# Tuning an antibody Fv against a PemK/MazF family toxin

The surface this antibody covers runs from the target's N-terminal helix, across a short helical turn bearing phenylalanine and leucine, to loops rich in lysine and arginine. The target is a type II toxin-antitoxin system PemK/MazF family toxin from Agaricineae, possibly a single domain of it. All structures and binding effects here are model predictions, so experiments could tell a different story.

Target: MDATHLSQVRIGYVMMAKPKHFEPRPPNSTTIGQHPVVVLTGPDADGKVRVASMSHRHPDNPPQRAASYYNLPVDPVKGEGTISIGTPKIIHFSLLKPTNPQTMMSGQDFARLKADILQHHPGCL

Starting Fv: VH: EVKLLESGGGLVQPGGSLKLSCAASGFIFKFYIMNWVRQAPGKGLEWIGEIDPKGKEINYTPSLKDKFIISRDNAKNTLYLQMIKVRSEDTALYYCVRFTLLPEESNSWGQGTLVTVSA VL: QAVVTQESALTTSPGETVTLTCRSSTGAVTNDNNANWVQEKPDHLFTGLIGGTNIRFPGVPARFSGSLIGDKAALTITGAQTEDEAIYFCALEFGDEWVFGGGTKLTVL

Computed backbone of the complex, before any changes:
Amino acid sequence: MDATHLSQVRIGYVMMAKPKHFEPRPPNSTTIGQHPVVVLTGPDADGKVRVASMSHRHPDNPPQRAASYYNLPVDPVKGEGTISIGTPKIIHFSLLKPTNPQTMMSGQDFARLKADILQHHPGCL
Amino acid sequence: EVKLLESGGGLVQPGGSLKLSCAASGFIFKFYIMNWVRQAPGKGLEWIGEIDPKGKEINYTPSLKDKFIISRDNAKNTLYLQMIKVRSEDTALYYCVRFTLLPEESNSWGQGTLVTVSA
Amino acid sequence: QAVVTQESALTTSPGETVTLTCRSSTGAVTNDNNANWVQEKPDHLFTGLIGGTNIRFPGVPARFSGSLIGDKAALTITGAQTEDEAIYFCALEFGDEWVFGGGTKLTVL
Repeated sequence: MDATHLSQVRIGYVMMAKPKHFEPRPPNSTTIGQHPVVVLTGPDADGKVRVASMSHRHPDNPPQRAASYYNLPVDPVKGEGTISIGTPKIIHFSLLKPTNPQTMMSGQDFARLKADILQHHPGCL
Repeated sequence: EVKLLESGGGLVQPGGSLKLSCAASGFIFKFYIMNWVRQAPGKGLEWIGEIDPKGKEINYTPSLKDKFIISRDNAKNTLYLQMIKVRSEDTALYYCVRFTLLPEESNSWGQGTLVTVSA
Repeated sequence: QAVVTQESALTTSPGETVTLTCRSSTGAVTNDNNANWVQEKPDHLFTGLIGGTNIRFPGVPARFSGSLIGDKAALTITGAQTEDEAIYFCALEFGDEWVFGGGTKLTVL
């Protein structure tokens, strides 16, 4: 792993992503707007990270938990959404947009989220 | 210390072809979407297209789609723009650009390479 | 297909606050458009100022800020300086495309 990008490590952060950038690219995703994700890993040799996606509508990656279960932020307009604890999405780190102000999960809440994901999909991280 | 250096511009006749290069340094080139942008004399900026880090997804301004081919060689840290059947309106400075969403980085622009299409 | 529109020219004075705008033909500009602002100075010296609507790049003076105002993206210069005289371009992302505006020539007198 190339250490020259350690400043790009965002483990535990809430960031914004457009679904068109997930691998594999979801069908009909070109115009879907950005939505929040939690970054689960640092970048691999190809710059890829794994993320847990959040949604306010029909989640596409069950099972889901209410965002408040992990004390995740609530959208002031759309209200509380859900976070997927299913198979993480894969995205290049350079395609993630930080929130303003930047938001990081507490160490305890992040550990709970990771544990729940790993219980559902062992080895996925 | 990010550096982007375009080359390969020059005089070309209408209907000809030309391949521009952009040498990148000061960052891990293979991690970034790279872009081409042009500026015709006395005109504004026009986005030509982008290429993903692996070179598998390439997006263009629709009206320019069949005029240009963007490619990259990550082993050589080089971005390319192949120009096809050039016309006089393709006369412009051509810029290599790295856009970013990360607050620790900046959008980086090369100095441009001039392509002049003249009979 | 989208057209991005900027004021063609604006004049301000040193110390004044000036706001440049960036409008989309397809509707309101939102954070999904990831508005970018770039400054052009002679000879073709481009400096990125703002990305992702409101993220100021390192080394960019604090007097520059990006925002959404109404249905437009905006670049605000709070306390303009004579060296801010330049052409300012915005770019907006639509699906898989970026579209530049026509640029605003800012004169500081």

H: and L: mark heavy- and light-chain residues, numbered sequentially along each chain, and unprefixed residues belong to the target. Each design is built on and compared with the reference, meaning the best design so far.

## 1. H:Glu104 to Leu

H:Glu104, in CDR-H3, forms a salt bridge with Arg10. Replacing it with leucine is predicted to be advantageous, and this design becomes the reference.

The leucine rests against Thr4 and Gln8 of the N-terminal helix and makes a backbone hydrogen bond to Gln8. H:Leu102 now touches Gln8 too, and H:Glu105 hydrogen-bonds to it. Seating the loop against the helix seems to be worth more than the salt bridge.

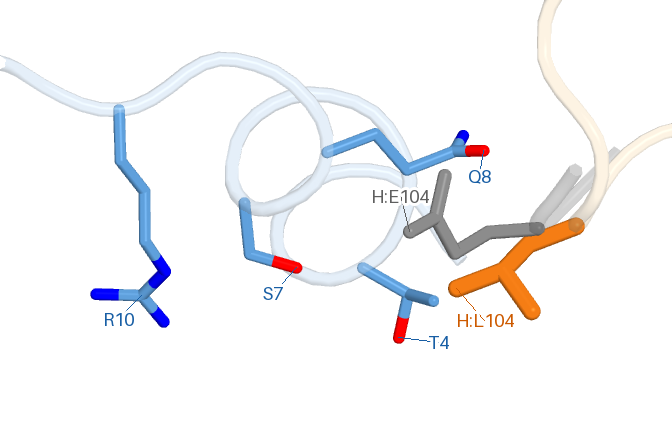
H:Glu104 to Leu near Thr4, Gln8 and Arg10, with the old side chain gray, the new one orange and target residues blue. These views use one predicted model apiece and draw its polar contacts as dashes; only those that persist from model to model count as bonds in the text.

## 2. H:Leu104 to Gly

This change removes the side chain that lies against Thr4 and Gln8. The design ranks far lower, so leucine stays.

No reliable binding pose emerges. Glycine offers almost no packing surface and makes the loop more flexible, which suggests that leucine contributes something of its own beyond removing glutamate's charge.

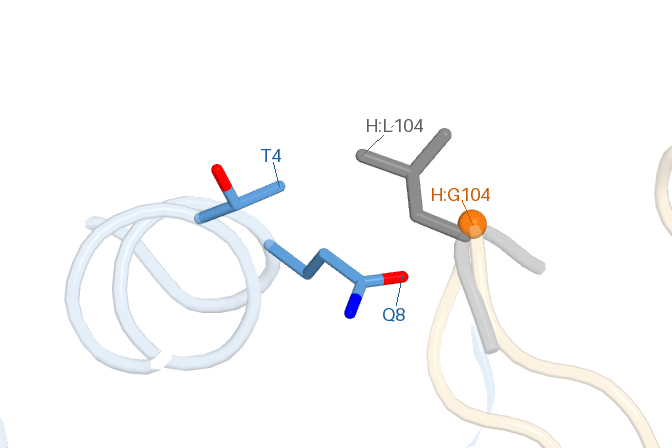
H:Leu104 to Gly beside Thr4 and Gln8, with the variant superimposed on the earlier pose.

## 3. H:Lys30 to Trp

H:Lys30, in CDR-H1, only grazes Ala45 and His92. With tryptophan here, the Fv is predicted to bind much worse, and the change is dropped.

The ring lies against Ala45 and Asp46, L:Ile55 reaches Lys97, and H:Glu105 loses its hydrogen bond to Gln8. Removing a positive charge near Asp46 may be costly, but the contacts do not fully explain so large a fall.

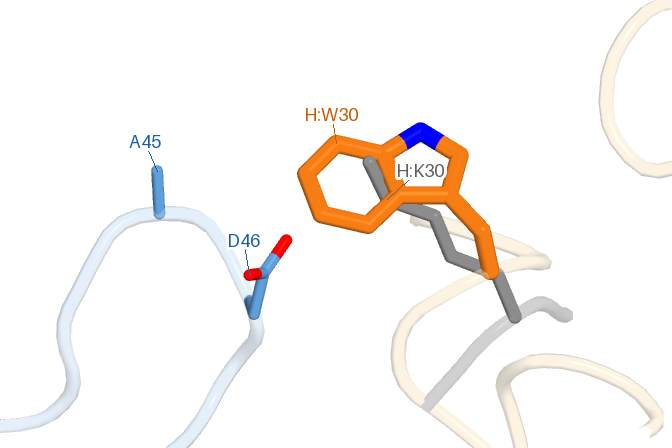
H:Lys30 to Trp next to Ala45 and Asp46.

## 4. H:Phe31 to Trp and L:Asn31 to Ser

H:Phe31, in CDR-H1, nestles among Asp46, Gly47, His92 and Phe93, with backbone hydrogen bonds to His92 and Ser94. L:Asn31, in CDR-L1, brushes Gln34 and Lys97. Together the changes rank lower, and neither is kept.

Tryptophan retains the phenylalanine's contacts and extends to Met1 and His5. Serine hydrogen-bonds to Gln34 and, through the backbone, to Lys97, while the H:Glu105 bond to Gln8 disappears. The larger ring might crowd the helix, but either change could be responsible.

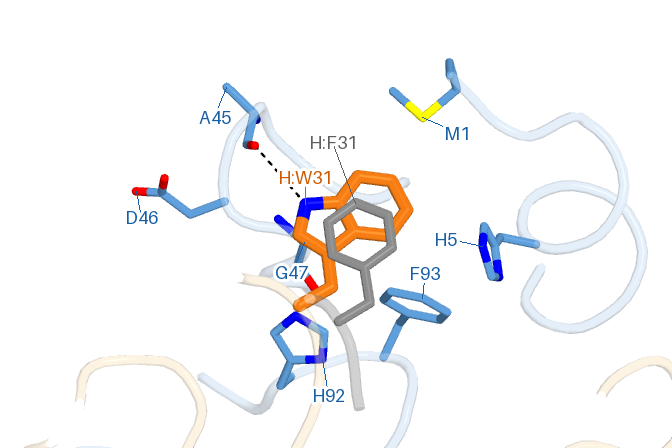
H:Phe31 to Trp among Met1, His5, Asp46, Gly47, His92 and Phe93.

## 5. L:Asp96 to Trp

L:Asp96, in CDR-L3, forms salt bridges with Lys20 and Arg25 and touches Thr30. Tryptophan is predicted to be severely damaging, so the reference stands.

The model cannot place this Fv with confidence. A small carboxylate suits these positive side chains, and a bulky neutral ring probably cannot replace that attraction.

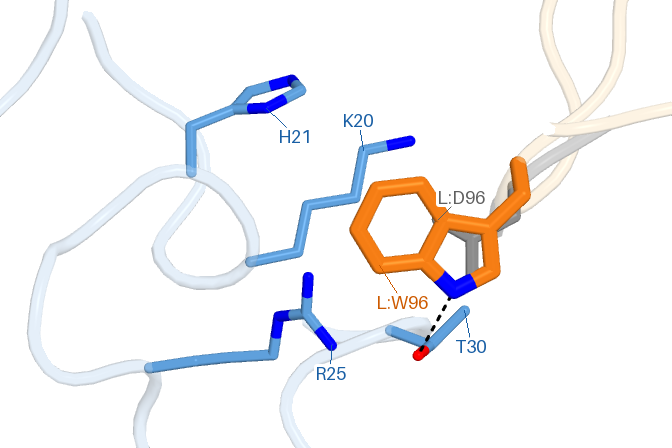
L:Asp96 to Trp near Lys20, Arg25 and Thr30.

## 6. H:Leu101 to Ile

H:Leu101, in CDR-H3, leans against Lys97. Its isomer isoleucine ranks far lower and is not carried forward.

The Lys97 contact survives and H:Glu105 loses its bond to Gln8, which hardly accounts for the size of the effect. Isoleucine branches closer to the backbone, so it may disturb the loop's shape.

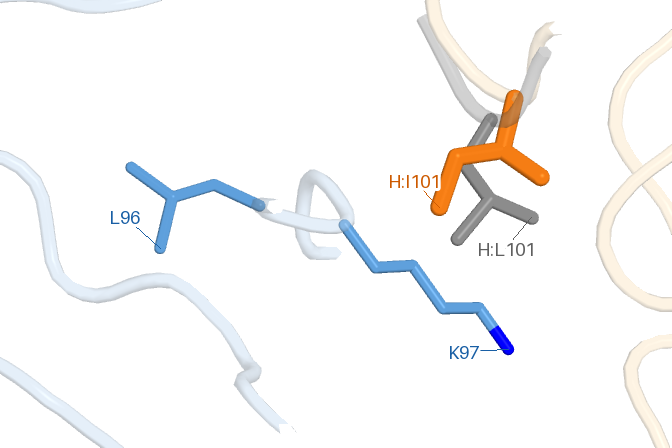
H:Leu101 to Ile beside Leu96 and Lys97.

## 7. L:Asp96 to Tyr

Here the aspartate paired with Lys20 and Arg25 becomes an aromatic residue with a hydroxyl group. The design is predicted to bind far worse, and aspartate remains.

There is no dependable pose to inspect. Tyrosine can hydrogen-bond, but like tryptophan it is large and uncharged, so lost charge, added bulk or both are likely causes.

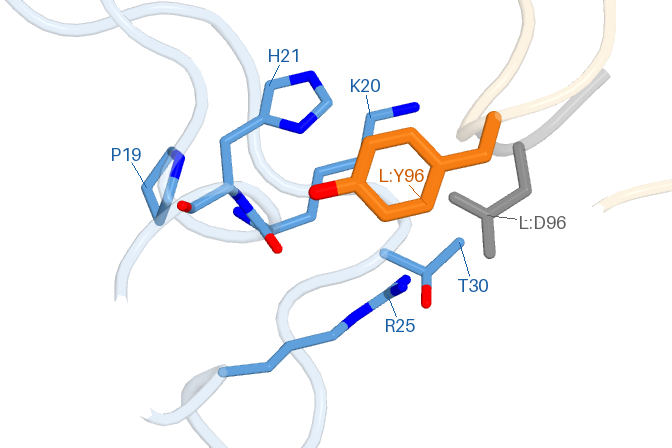
L:Asp96 to Tyr near Lys20, Arg25 and Thr30, with the variant overlaid on the earlier pose.

## 8. H:Leu101 to Phe and L:Asp96 to Phe

Phenylalanine replaces both the leucine against Lys97 and the aspartate facing Lys20 and Arg25. The pair is predicted to be highly damaging and is discarded.

The binding arrangement is again uncertain. The result fits the other aromatic replacements of L:Asp96, so it says little about H:Phe101 on its own.

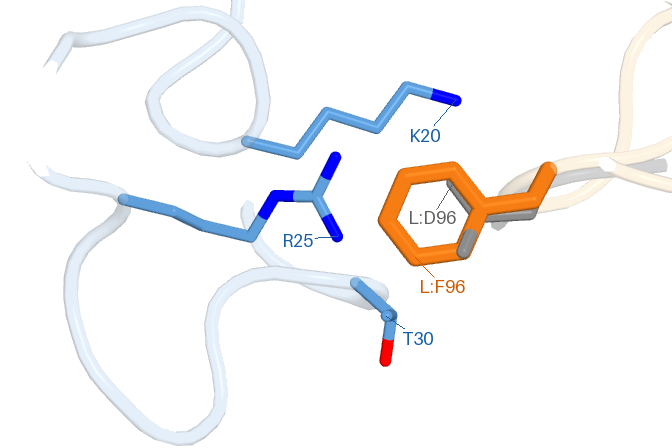
L:Asp96 to Phe alongside Lys20, Arg25 and Thr30.

## 9. H:Phe31 to Tyr and H:Pro103 to Leu

H:Phe31 sits between the Asp46–Gly47 loop and His92–Phe93, while H:Pro103, in CDR-H3, rests on Pro98. This design ranks far below the reference, and both original residues stay.

No trustworthy pose is found. Tyrosine's hydroxyl may fit poorly, or losing proline may loosen CDR-H3, but the design cannot separate these possibilities.

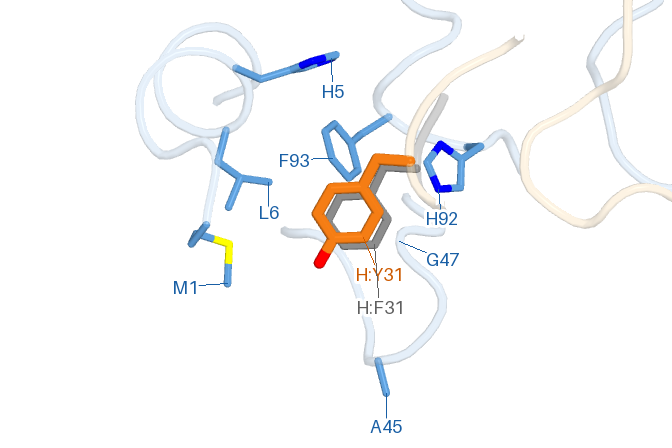
H:Phe31 to Tyr among Met1, His5, Gly47, His92 and Phe93.

## 10. H:Asn107 to Asp and L:Asn31 to Asp

H:Asn107, in CDR-H3, has no persistent target contact, and L:Asn31 only skims Gln34 and Lys97. The Fv is predicted to bind better with both aspartates and becomes the new reference.

L:Asp31 hydrogen-bonds to Gln34 and engages Lys97 through a salt bridge and a backbone hydrogen bond. H:Asp107 still makes no lasting contact. H:Phe31 trades its His92 contacts for one with Ala45, and H:Glu105 lets go of Gln8, so that bond is evidently dispensable. Charge pairing with Lys97 is a plausible explanation, although neither change is tested alone.

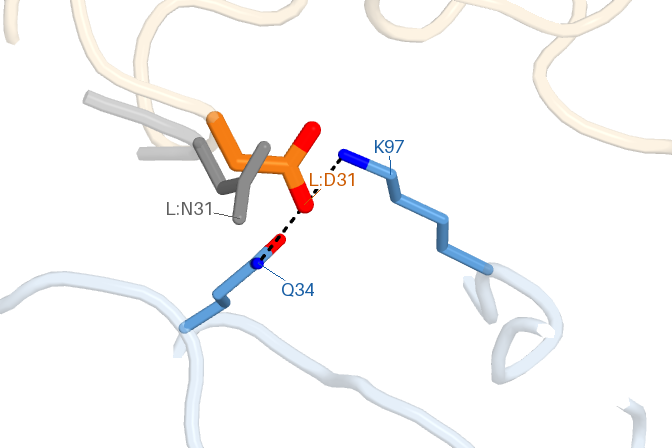
L:Asn31 to Asp next to Gln34 and Lys97.

## 11. H:Lys54 to Glu

H:Lys54, in CDR-H2, pairs with Asp46 in the starting model, but in the current reference it lies near the like-charged Lys48. Reversing its charge ranks higher, and the glutamate joins the reference.

H:Glu54 forms a salt bridge with Lys48 and lies against His92. It is also close to the negative Glu23 and Asp46, and H:Lys56 now approaches Lys48. Turning repulsion from Lys48 into attraction apparently outweighs these new like-charge pairings.

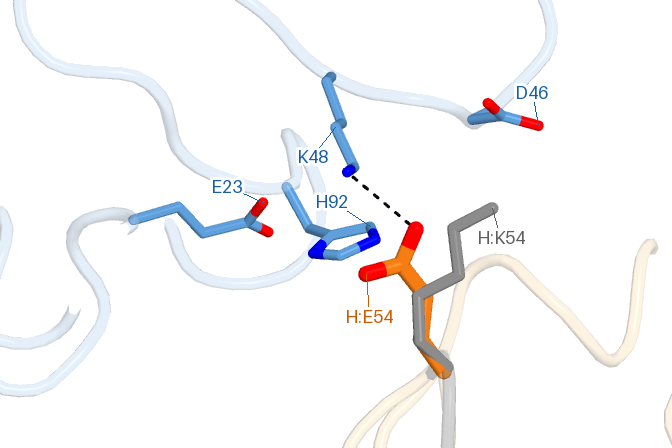
H:Lys54 to Glu among Glu23, Asp46, Lys48 and His92.

## 12. H:Pro53 to Phe

H:Pro53, in CDR-H2, contacts His92. Phenylalanine is predicted to be tolerated, ranking about level, so the reference keeps proline.

The ring touches His92 and Leu95, and H:Phe31 regains contact with His92. H:Glu54 moves away from Glu23 but loses its salt bridge to Lys48, and one between H:Lys30 and Asp46 also disappears. The extra packing and the lost charge pairs may roughly cancel.

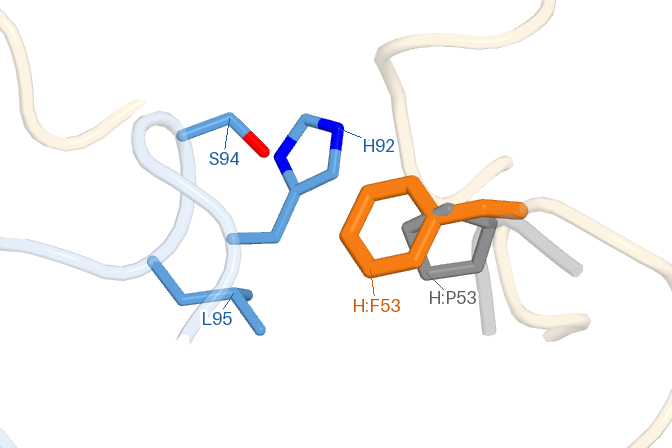
H:Pro53 to Phe near His92, Ser94 and Leu95.

## 13. H:Glu105 to Lys

In the current reference, H:Glu105 of CDR-H3 lies against His5 and hydrogen-bonds to it. Lysine is predicted to bind worse and is set aside.

The new side chain finds no stable partner. H:Tyr32 takes up a hydrogen bond to His5, H:Leu102 shifts from Gln8 to Val9, and H:Pro103 meets Gln8. Meanwhile H:Leu104 loses its backbone bond to Gln8, and H:Phe31 leaves Ala45. The glutamate probably helps hold CDR-H3 in register along the helix.

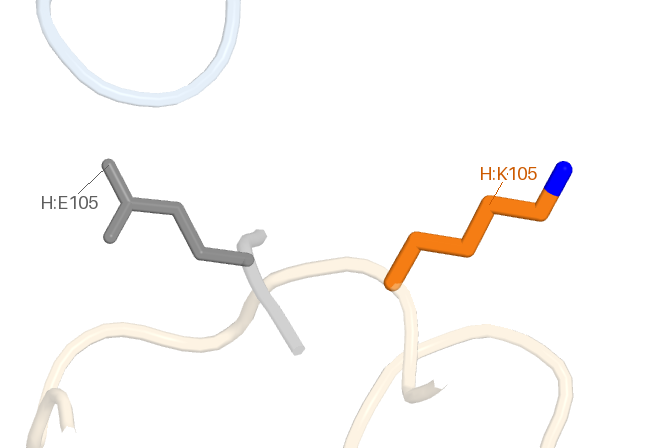
H:Glu105 to Lys, with the previous binder superimposed on the new pose and no target residue near enough to draw.

## 14. H:Glu57 to Leu

H:Glu57, in CDR-H2, forms a salt bridge with Arg25. Leucine leaves the ranking essentially unchanged and is not adopted.

It makes only glancing contact with Arg25. That salt bridge appears to add little, perhaps because L:Asp96 already pairs with the same arginine.

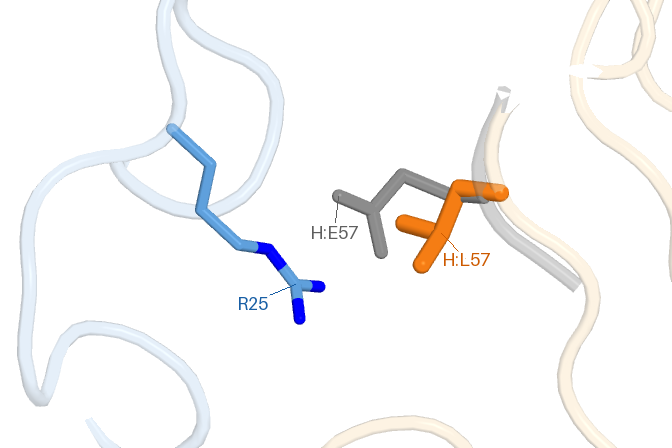
H:Glu57 to Leu beside Arg25.

## The resulting Fv

The best overall is design 11, which carries H:Glu104 to Leu, H:Asn107 to Asp, L:Asn31 to Asp and H:Lys54 to Glu. It ranks far higher than the starting Fv, and its interface is predicted with confidence.

Its sequence: VH: EVKLLESGGGLVQPGGSLKLSCAASGFIFKFYIMNWVRQAPGKGLEWIGEIDPEGKEINYTPSLKDKFIISRDNAKNTLYLQMIKVRSEDTALYYCVRFTLLPLESDSWGQGTLVTVSA VL: QAVVTQESALTTSPGETVTLTCRSSTGAVTDDNNANWVQEKPDHLFTGLIGGTNIRFPGVPARFSGSLIGDKAALTITGAQTEDEAIYFCALEFGDEWVFGGGTKLTVL

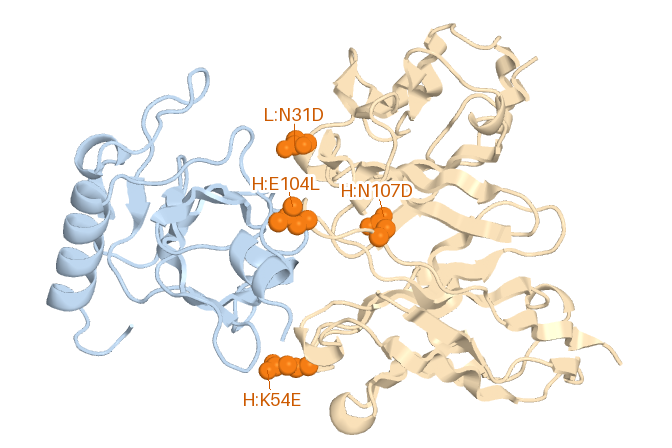
The whole complex, with the target pale blue, the binder pale orange and side chains that differ from the start as orange spheres.

## What this target wants from a binder

The predictions favor acidic side chains facing the target's basic residues. L:Asp96 against Lys20 and Arg25 has the strongest support, and H:Glu54 suits Lys48. L:Asp31 beside Lys97 is favored as part of a pair with H:Asp107, while the untested L:Glu93 pairs with Lys18 and Lys20. The charge at H:57 appears optional.

Along the N-terminal helix, they favor a nonpolar leucine at H:104 against Thr4 and Gln8, followed by a glutamate at H:105 to hydrogen-bond with His5. H:101 prefers leucine to isoleucine against Lys97. H:Phe31 by Phe93 and H:Pro103 on Pro98 are reasonable to keep, though their replacements are tested only in combinations. H:53 accepts proline or phenylalanine.

The modelled results argue against aromatics at L:96, tryptophan at H:30, glycine at H:104 and lysine at H:105. A larger ring that touches more of this target is not enough to improve a design, and matching local charge and shape looks the better guide.